Nanobody design against a cyanobacterial rhodanese

The target was a rhodanese from Cyanobacteriota, possibly a single domain of the protein: MNLSSINVQELEVILREENPEIQLIDVREEREADIAFLPQFQLFPLSQYEQWSDKIKTVFKPELETIVICHHGIRSANMCQWLISQGFTKVKNVSGGINAYAVYIDSSIPRY

The starting nanobody, numbered sequentially along its chain, was: EVQLVESGGGLVQAGGSLRLSCVASGIIIELITMAWYRQPPGNERDWVATIGPSLTPYADSVKGRFTVSRDNAKNTLYLQMNSLEPEDTATYYCWDPLNKIWGQGTLVTVSS

Modelled complex:
């Protein structure tokens, strides 16, 4: 299974375009989002899986492009594989996560 | 069709308070992350706060003075603004980042 990814430069373009057919998921924990947050993303913390997993298709449409972010790209890659198992067909991981976004795109985003 | 309608803006003295409302239709706000933005005269829209199922992060400039809440039964998002200052003067918008839908905005003017 080939996991598709995008870099933070591609993510920046997507965030500016505001395409309603692209879904954005952040799987970081609440405490991490308190430090730094990209408001375009829907926060679904992995530790809260039991609270949201059966509702995922109520919020997101499996046929739409879905981009997943975390801090460095590892947790979000796991989420991408889970989404594929749930029938999502266009799933992409953000390489380097929000940390890379803060380094290369928007230095006003705090790093941790 | 998703629609967001803001209300509650007006003229207020510095140090005063206002409560803004955003009534949503076409989505269930309990299930998603929603946001407040503001646009000061002649400037771009600035993120103010986000409210999701698990977390409510705030911009540093409003932390401790503004509170976001929601009434799920009324499908309504609120922004309680306390200790208002002239620099809080802006048009305030609610935003659905999932569907990329903006409200029409409500003007807040804070006089010295």
């Amino acid at each position: 299974m080939n996991l598709s990814s995008i870099n933070v430069q591609e993510l920046e373009v997507i965030l500016r375009e505001e395409n309603p057919e692209i879904q954005l998921i952040d799987v970081r924990e609440e405490r991490e989002a308190d430090i730094a947050f990209l408001p375009q993303f829907q926060l679904f913390p992995l530790s809260q899986y039991e609270q949201w997993s059966d509702k995922i298709k109520t919020v997101f449409k499996p046929e739409l492009e879905t981009i997943v972010i975390c801090h460095h790209g590892i947790r979000s890659a796991n989420m991408c594989q889970w989404l594929i198992s749930q029938g999502f067909t266009k799933v992409k991981n953000v390489s380097g996560g929000i940390n890379a976004y803060a380094v290369y795109i928007d230095s006003s985003i705090p790093r941790y | 069709e998703v629609q967001l309608v803001e209300s509650g803006g007006g003229l207020v003295q510095a140090g005063g308070s206002l409560r803004l409302s955003c009534v949503a239709s076409g989505i269930i706000i309990e299930l998603i992350t929603m946001a407040w933005y503001r646009q000061p005269p002649g400037n771009e829209r600035d993120w103010v706060a986000t409210i999701g199922p698990s977390l409510t992060p705030y911009a540093d400039s409003v932390k401790g003075r503004f509170t976001v809440s929601r009434d799920n039964a009324k499908n309504t998002l609120y922004l309680q603004m306390n200790s208002l200052e002239p620099e809080d003067t802006a048009t305030y918008y609610c935003w659905d980042p999932l569907n990329k839908i903006w409200g029409q905005g409500t003007l807040v003017t804070v006089s010295s």

Every structure and binding outcome here was computed, and none was measured.

Round 1 made the replacement N99S in CDR3, which the model said weakened the interface. N99 had only grazed target P20, yet with serine the binder could not be placed with confidence. So faint a contact did not explain the loss, and the starting design remained the parent sequence.

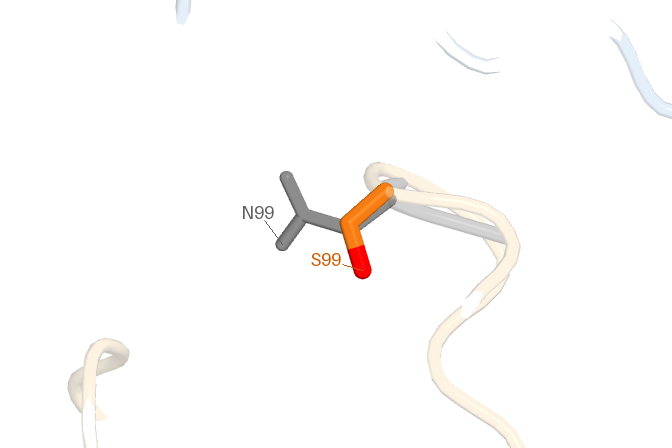
N99S, with the old side chain in gray and the new one in orange; target residues, blue in these close-ups, are too distant to appear here. Only one of the repeated predictions is pictured each time, with dashes for its possible hydrogen bonds; a bond that most other predictions lack is treated as absent in the text.

When P57K in CDR2 was modeled in round 2, the complex was greatly stabilized. Proline had just brushed target A33, D34 and F37, whereas lysine packed against F37 and hydrogen-bonded to the D34 backbone. Binder S54 also gained contact with target P45 and a hydrogen bond to Q48, while binder T50 lost target F37 and binder L55 lost target L43. A longer residue able to donate hydrogen bonds probably seated the loop better. P57K entered the parent sequence.

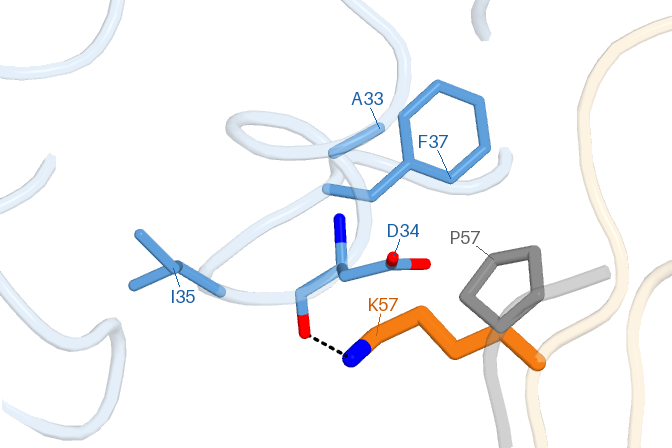
P57K with target A33, D34, I35 and F37.

The round 3 variant, L55I in CDR2, was predicted to associate with the target about as readily as the parent sequence. Leucine had rested on target A33 and F37, and isoleucine kept only F37. An equally large hydrophobic side chain seemed an adequate substitute, but leucine stayed.

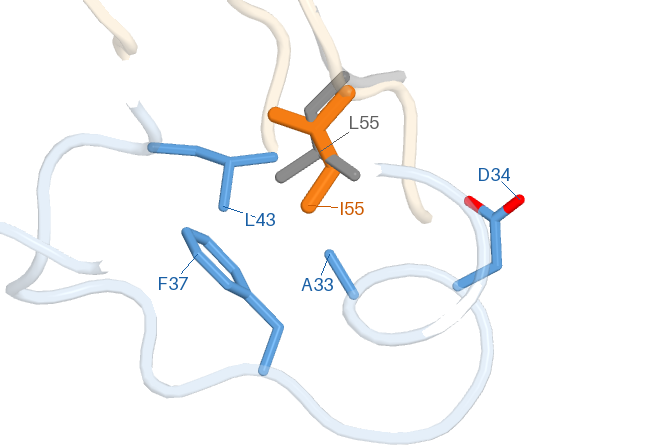
L55I with target A33, D34, F37 and L43.

In round 4, the model indicated that S54G in CDR2 left binding about the same. Serine had packed against target E30 and P45 and hydrogen-bonded to Q48, while glycine merely skimmed E30. Binder T50 and L55 regained target F37 and L43, respectively, which may have offset the loss. Serine was retained.

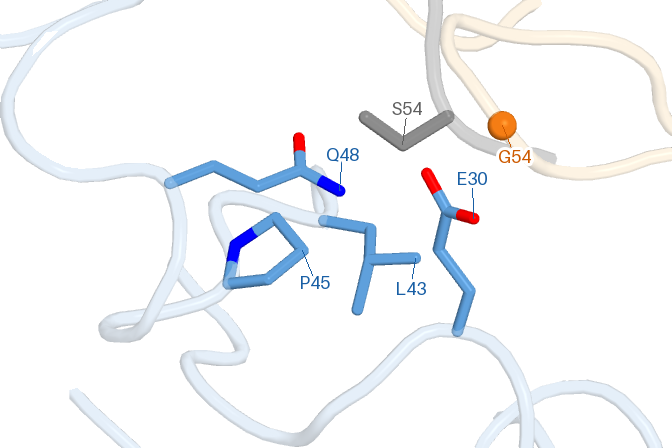
S54G with target E30, L43, P45 and Q48.

Modeling L55H in round 5 gave a less stable complex. Histidine lay against target L43 instead of A33 and F37. Binder S54 lost target P45 and Q48, and binder W95 lost target P39, although binder L31 and T50 picked up target T58 and F37. A flat, polar ring was probably a poor match for this hydrophobic patch, and it was dropped.

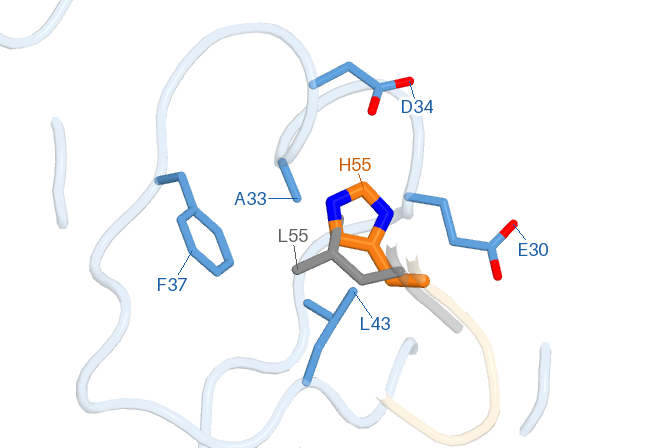
L55H with target E30, A33, D34, F37 and L43.

Round 6 tried L55G, and this variant was predicted to associate far less readily than the parent sequence. With nothing to replace the leucine that had covered target A33 and F37, no reliable binding arrangement emerged. The position appeared to need nonpolar bulk, though glycine may also have loosened the loop. Leucine was kept.

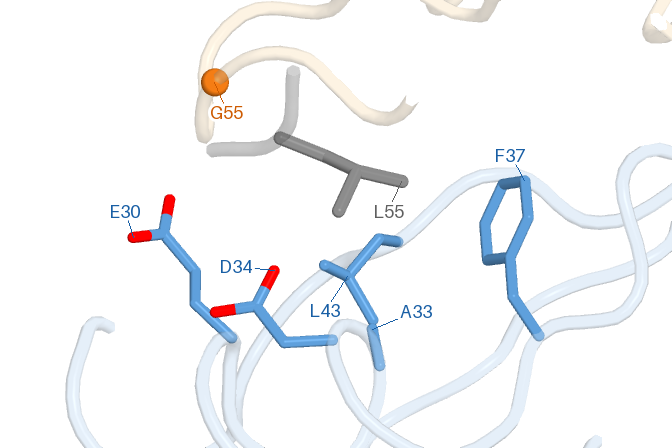
L55G with target E30, A33, D34, F37 and L43.

Round 7 combined T56I/N99H, in CDR2 and CDR3, and the model said the pair strengthened the interface. Before and after, binder position 56 only grazed target D34 and position 99 only grazed target P20. The one new contact was between binder T50 and target F37. The contacts offered little explanation, and neither replacement could be credited alone. Both joined the parent sequence.

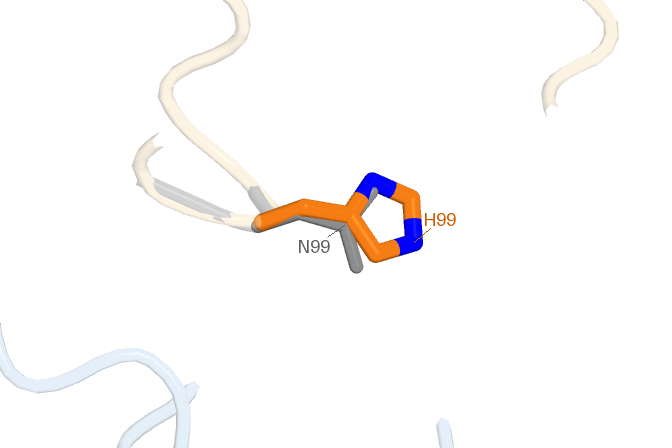
N99H, with no target residue near enough to be drawn.

When L55V was modeled in round 8, the complex was destabilized. Valine touched target L43 but lost the leucine's contacts with A33 and F37. Since isoleucine had been tolerated, the likely problem was size: valine is hydrophobic but one carbon smaller. It was not adopted.

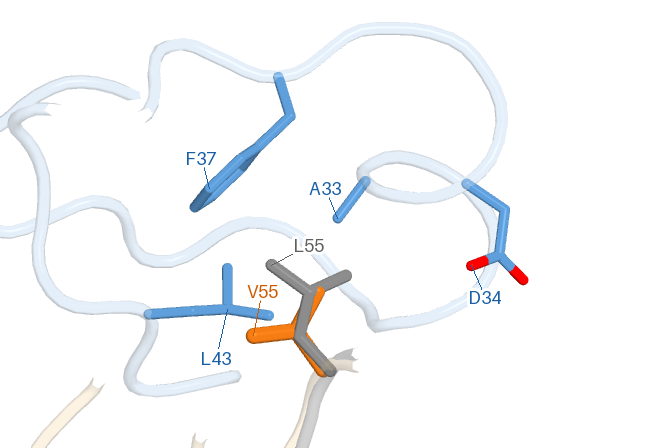
L55V with target A33, D34, F37 and L43.

The round 9 variant, L31V/L55R in CDR1 and CDR2, was expected to associate far less readily than the parent sequence. Binder L31 had packed against target V59, and binder L55 against target A33 and F37, but the variant had no dependable modeled placement. A charge on the hydrophobic patch was a plausible cause, although the shortening at position 31 could not be excluded. Both were discarded.

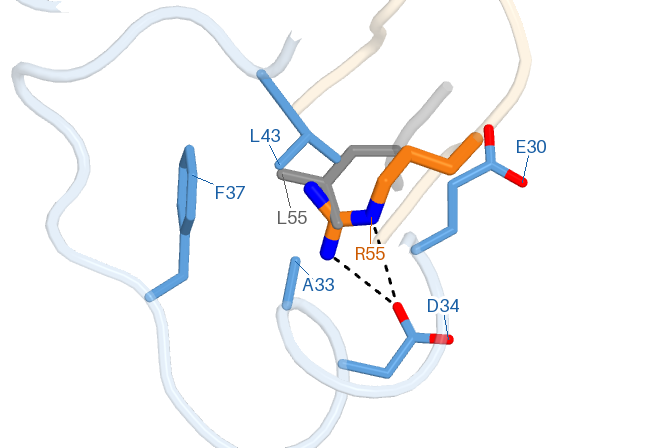
L55R with target E30, A33, D34, F37 and L43.

According to the model, L31Y in round 10 left the strength of the interface roughly unchanged. Tyrosine gave up target V59 for K55 and T58 in the same helix, and binder W47 lost target P39. There seemed to be room for a ring, but no net benefit, so L31 remained.

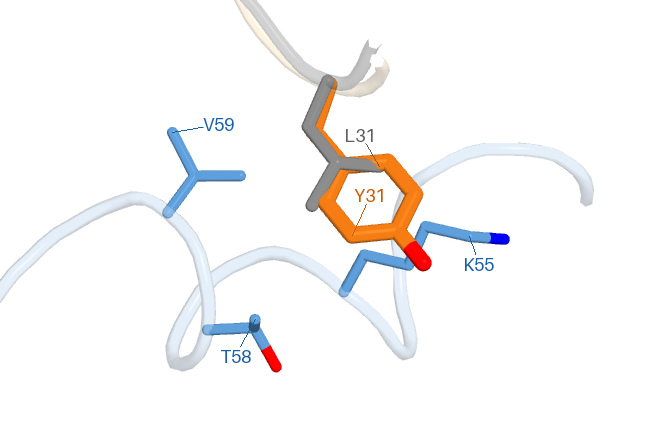
L31Y with target K55, T58 and V59.

With I56F modeled in round 11, the stability of the complex was essentially unaffected. Phenylalanine, like isoleucine, hardly reached target D34, and binder S54 lost its contact with target P45. Extra bulk apparently found nothing to pack against, and isoleucine stayed.

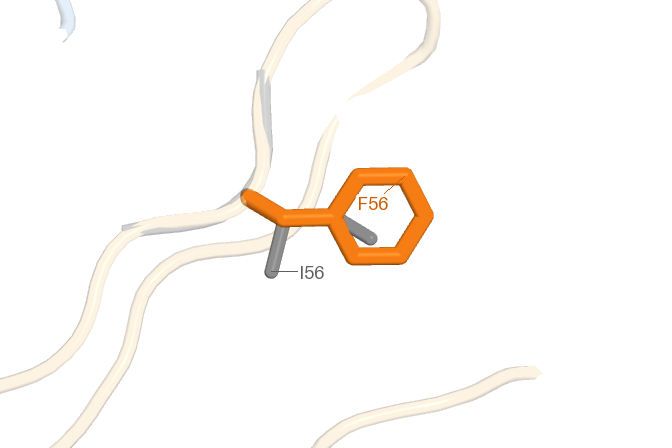
I56F, with no target residue close enough to be shown.

Round 12 introduced T33N in CDR1, and the variant was predicted to associate more readily than the parent sequence. Threonine had made a backbone hydrogen bond with target Q42. Asparagine kept it, packed against Q42 and added a hydrogen bond to the target F41 backbone. Binder I32 gained target Q42, binder W47 gained target F37, and binder L55 traded target A33 for L43. The short amide probably suited the exposed backbone of this target loop. T33N was carried forward.

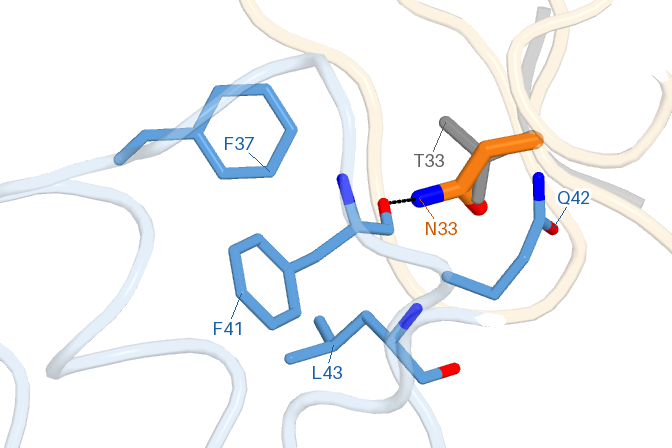
T33N with target F37, F41, Q42 and L43.

Round 13 revisited L55I in the new parent sequence, and the model said the interface held about as well. Both side chains packed against target F37 and L43, and binder K57 gained packing with target D34. This supported the idea that either isomer could fill the site. Leucine was retained.

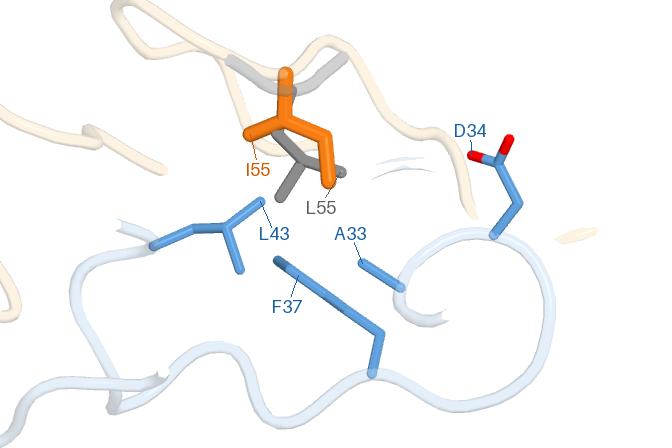
L55I with target A33, D34, F37 and L43.

When I32V in CDR1 was modeled in round 14, the complex was about equally stable. Valine lay against target Q42 just as isoleucine had, so the extra carbon seemed dispensable here. The parent sequence was unchanged.

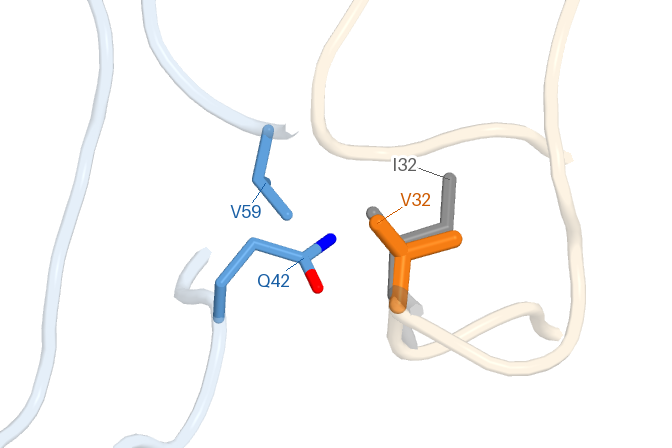
I32V with target Q42 and V59.

The N33H variant of round 15 was predicted to associate less readily than the parent sequence. Histidine kept the interactions with target Q42, but exchanged the hydrogen bond to the F41 backbone for one to the L43 backbone and packed against L43. Binder L31, I32 and S54 lost target V59, Q42 and P45, respectively, while binder K57 gained target D34. The larger ring may have displaced its neighbors, so a substitute hydrogen bond was not enough. Asparagine stayed.

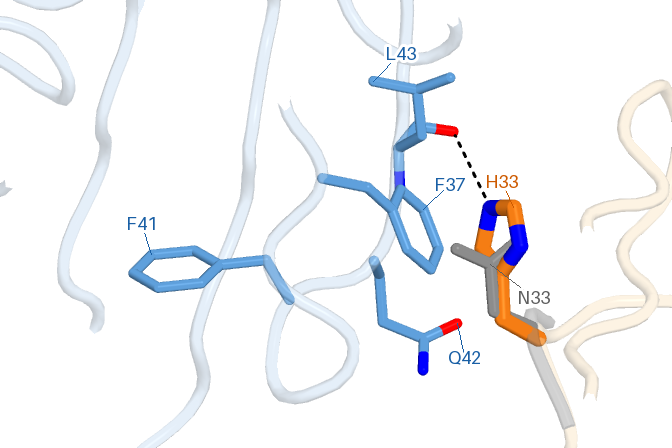
N33H with target F37, F41, Q42 and L43.

In round 16, the model said that P97V in CDR3 severely weakened the interface. Valine still packed against target Q40, as proline had, and binder K57 gained target D34. However, binder W47 and W95 both lost target P39, and binder I32 lost target Q42. Proline restricts the backbone, so it may have held CDR3 in a shape that positioned these other residues. It was kept.

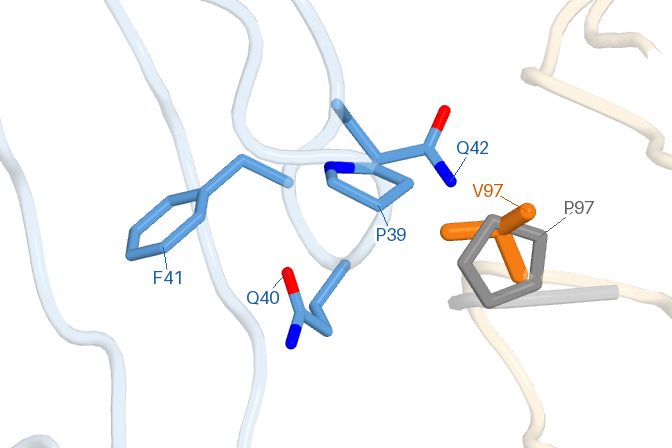
P97V with target P39, Q40, F41 and Q42.

Modeling S54V in round 17 left the complex about as stable as before. Valine kept target P45 and added L43, but gave up E30 and the hydrogen bond to Q48. Binder N33 also stopped packing against target Q42. Nonpolar contact seemed to compensate for the polar interaction without surpassing it, and serine remained.

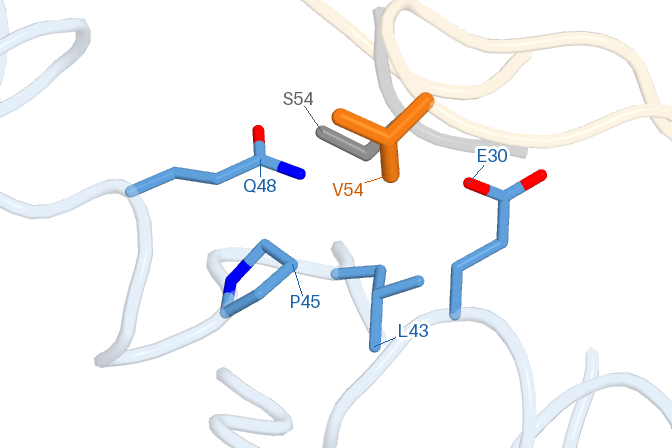
S54V with target E30, L43, P45 and Q48.

Round 18 returned to S54G, and the variant was predicted to associate less readily than the parent sequence. Glycine again lost target P45 and Q48 and scarcely reached E30, though binder K57 gained target A33 and D34. The contacts that binder T50 and L55 had recovered in round 4 were already present this time, so they perhaps could no longer compensate. Glycine was not adopted.

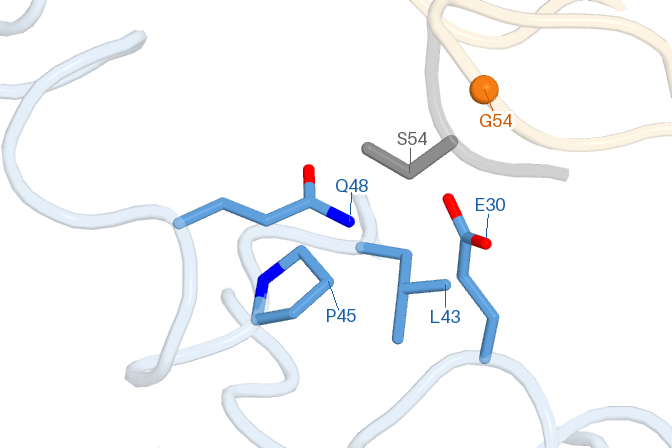
S54G with target E30, L43, P45 and Q48.

Round 19 paired L98R/K100R in CDR3, which the model said weakened the interface. R98 kept the leucine's contacts with target Q23, Q42, V59 and F60, adding hydrogen bonds to Q23 and the V59 backbone. R100 kept target E18, P20 and the hydrogen bond to the I22 backbone, but exchanged N19 for L24. Binder L31 and I32 gained target T58 and V59, while hydrogen bonds from binder N33 to target F41 and from binder W102 to target E18 disappeared. The bulky, charged groups may have disturbed established interactions, but neither could be blamed alone. Both were dropped.

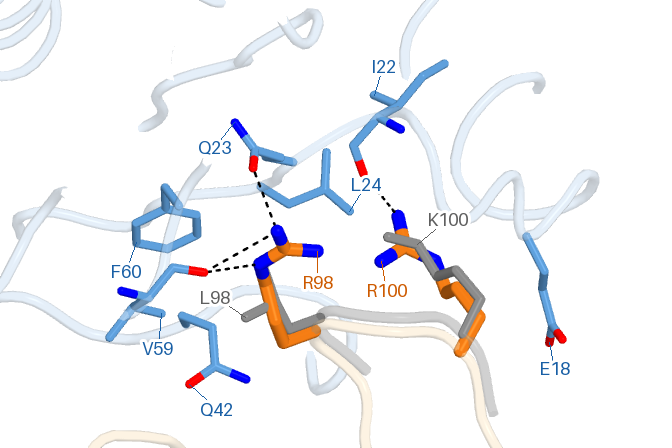
L98R/K100R with target E18, I22, Q23, L24, Q42, V59 and F60.

The best design overall came from round 12 and carried T33N/T56I/P57K/N99H. It had a confidently modeled interface and was predicted to bind far better than the starting design: EVQLVESGGGLVQAGGSLRLSCVASGIIIELINMAWYRQPPGNERDWVATIGPSLIKYADSVKGRFTVSRDNAKNTLYLQMNSLEPEDTATYYCWDPLHKIWGQGTLVTVSS

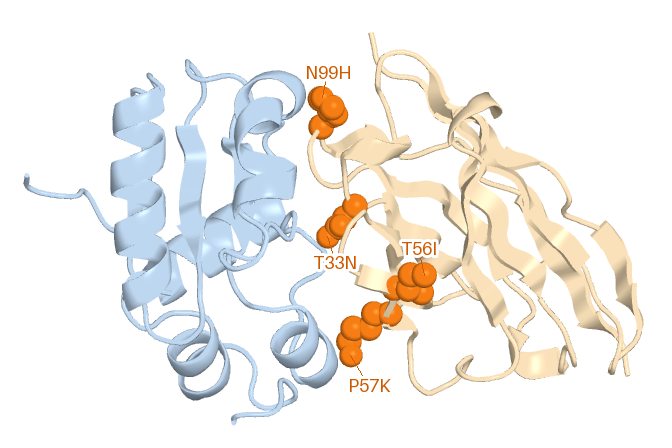
The whole final complex, with the target in pale blue, the binder in pale orange and side chains that differ from the start as orange spheres.

For this target, the predictions favored short or flexible hydrogen-bond donors that reached its backbone: binder K57 to target D34, and binder N33 to target F41 beside Q42. They favored leucine or isoleucine at binder position 55, over target F37 and L43, and a small side chain at position 54, serine or valine, against target P45. They also favored proline at binder position 97, beside target Q40, with binder W47 and W95 resting on target P39. Binder L98 against target V59 and F60, and binder K100 and W102 near target E18, completed the interface, although none was varied alone. Binder I56 and H99 were favored as a pair for unclear reasons, and positions 31, 32 and 56 each tolerated a change of size.

The predictions argued against smaller or polar residues at binder position 55, histidine at 33, valine at 97, serine at 99, arginines at 98 and 100 together, and glycine at 54 in the improved design. Above all, they favored new interactions that left the hold on the target's F37 to L43 loop in place.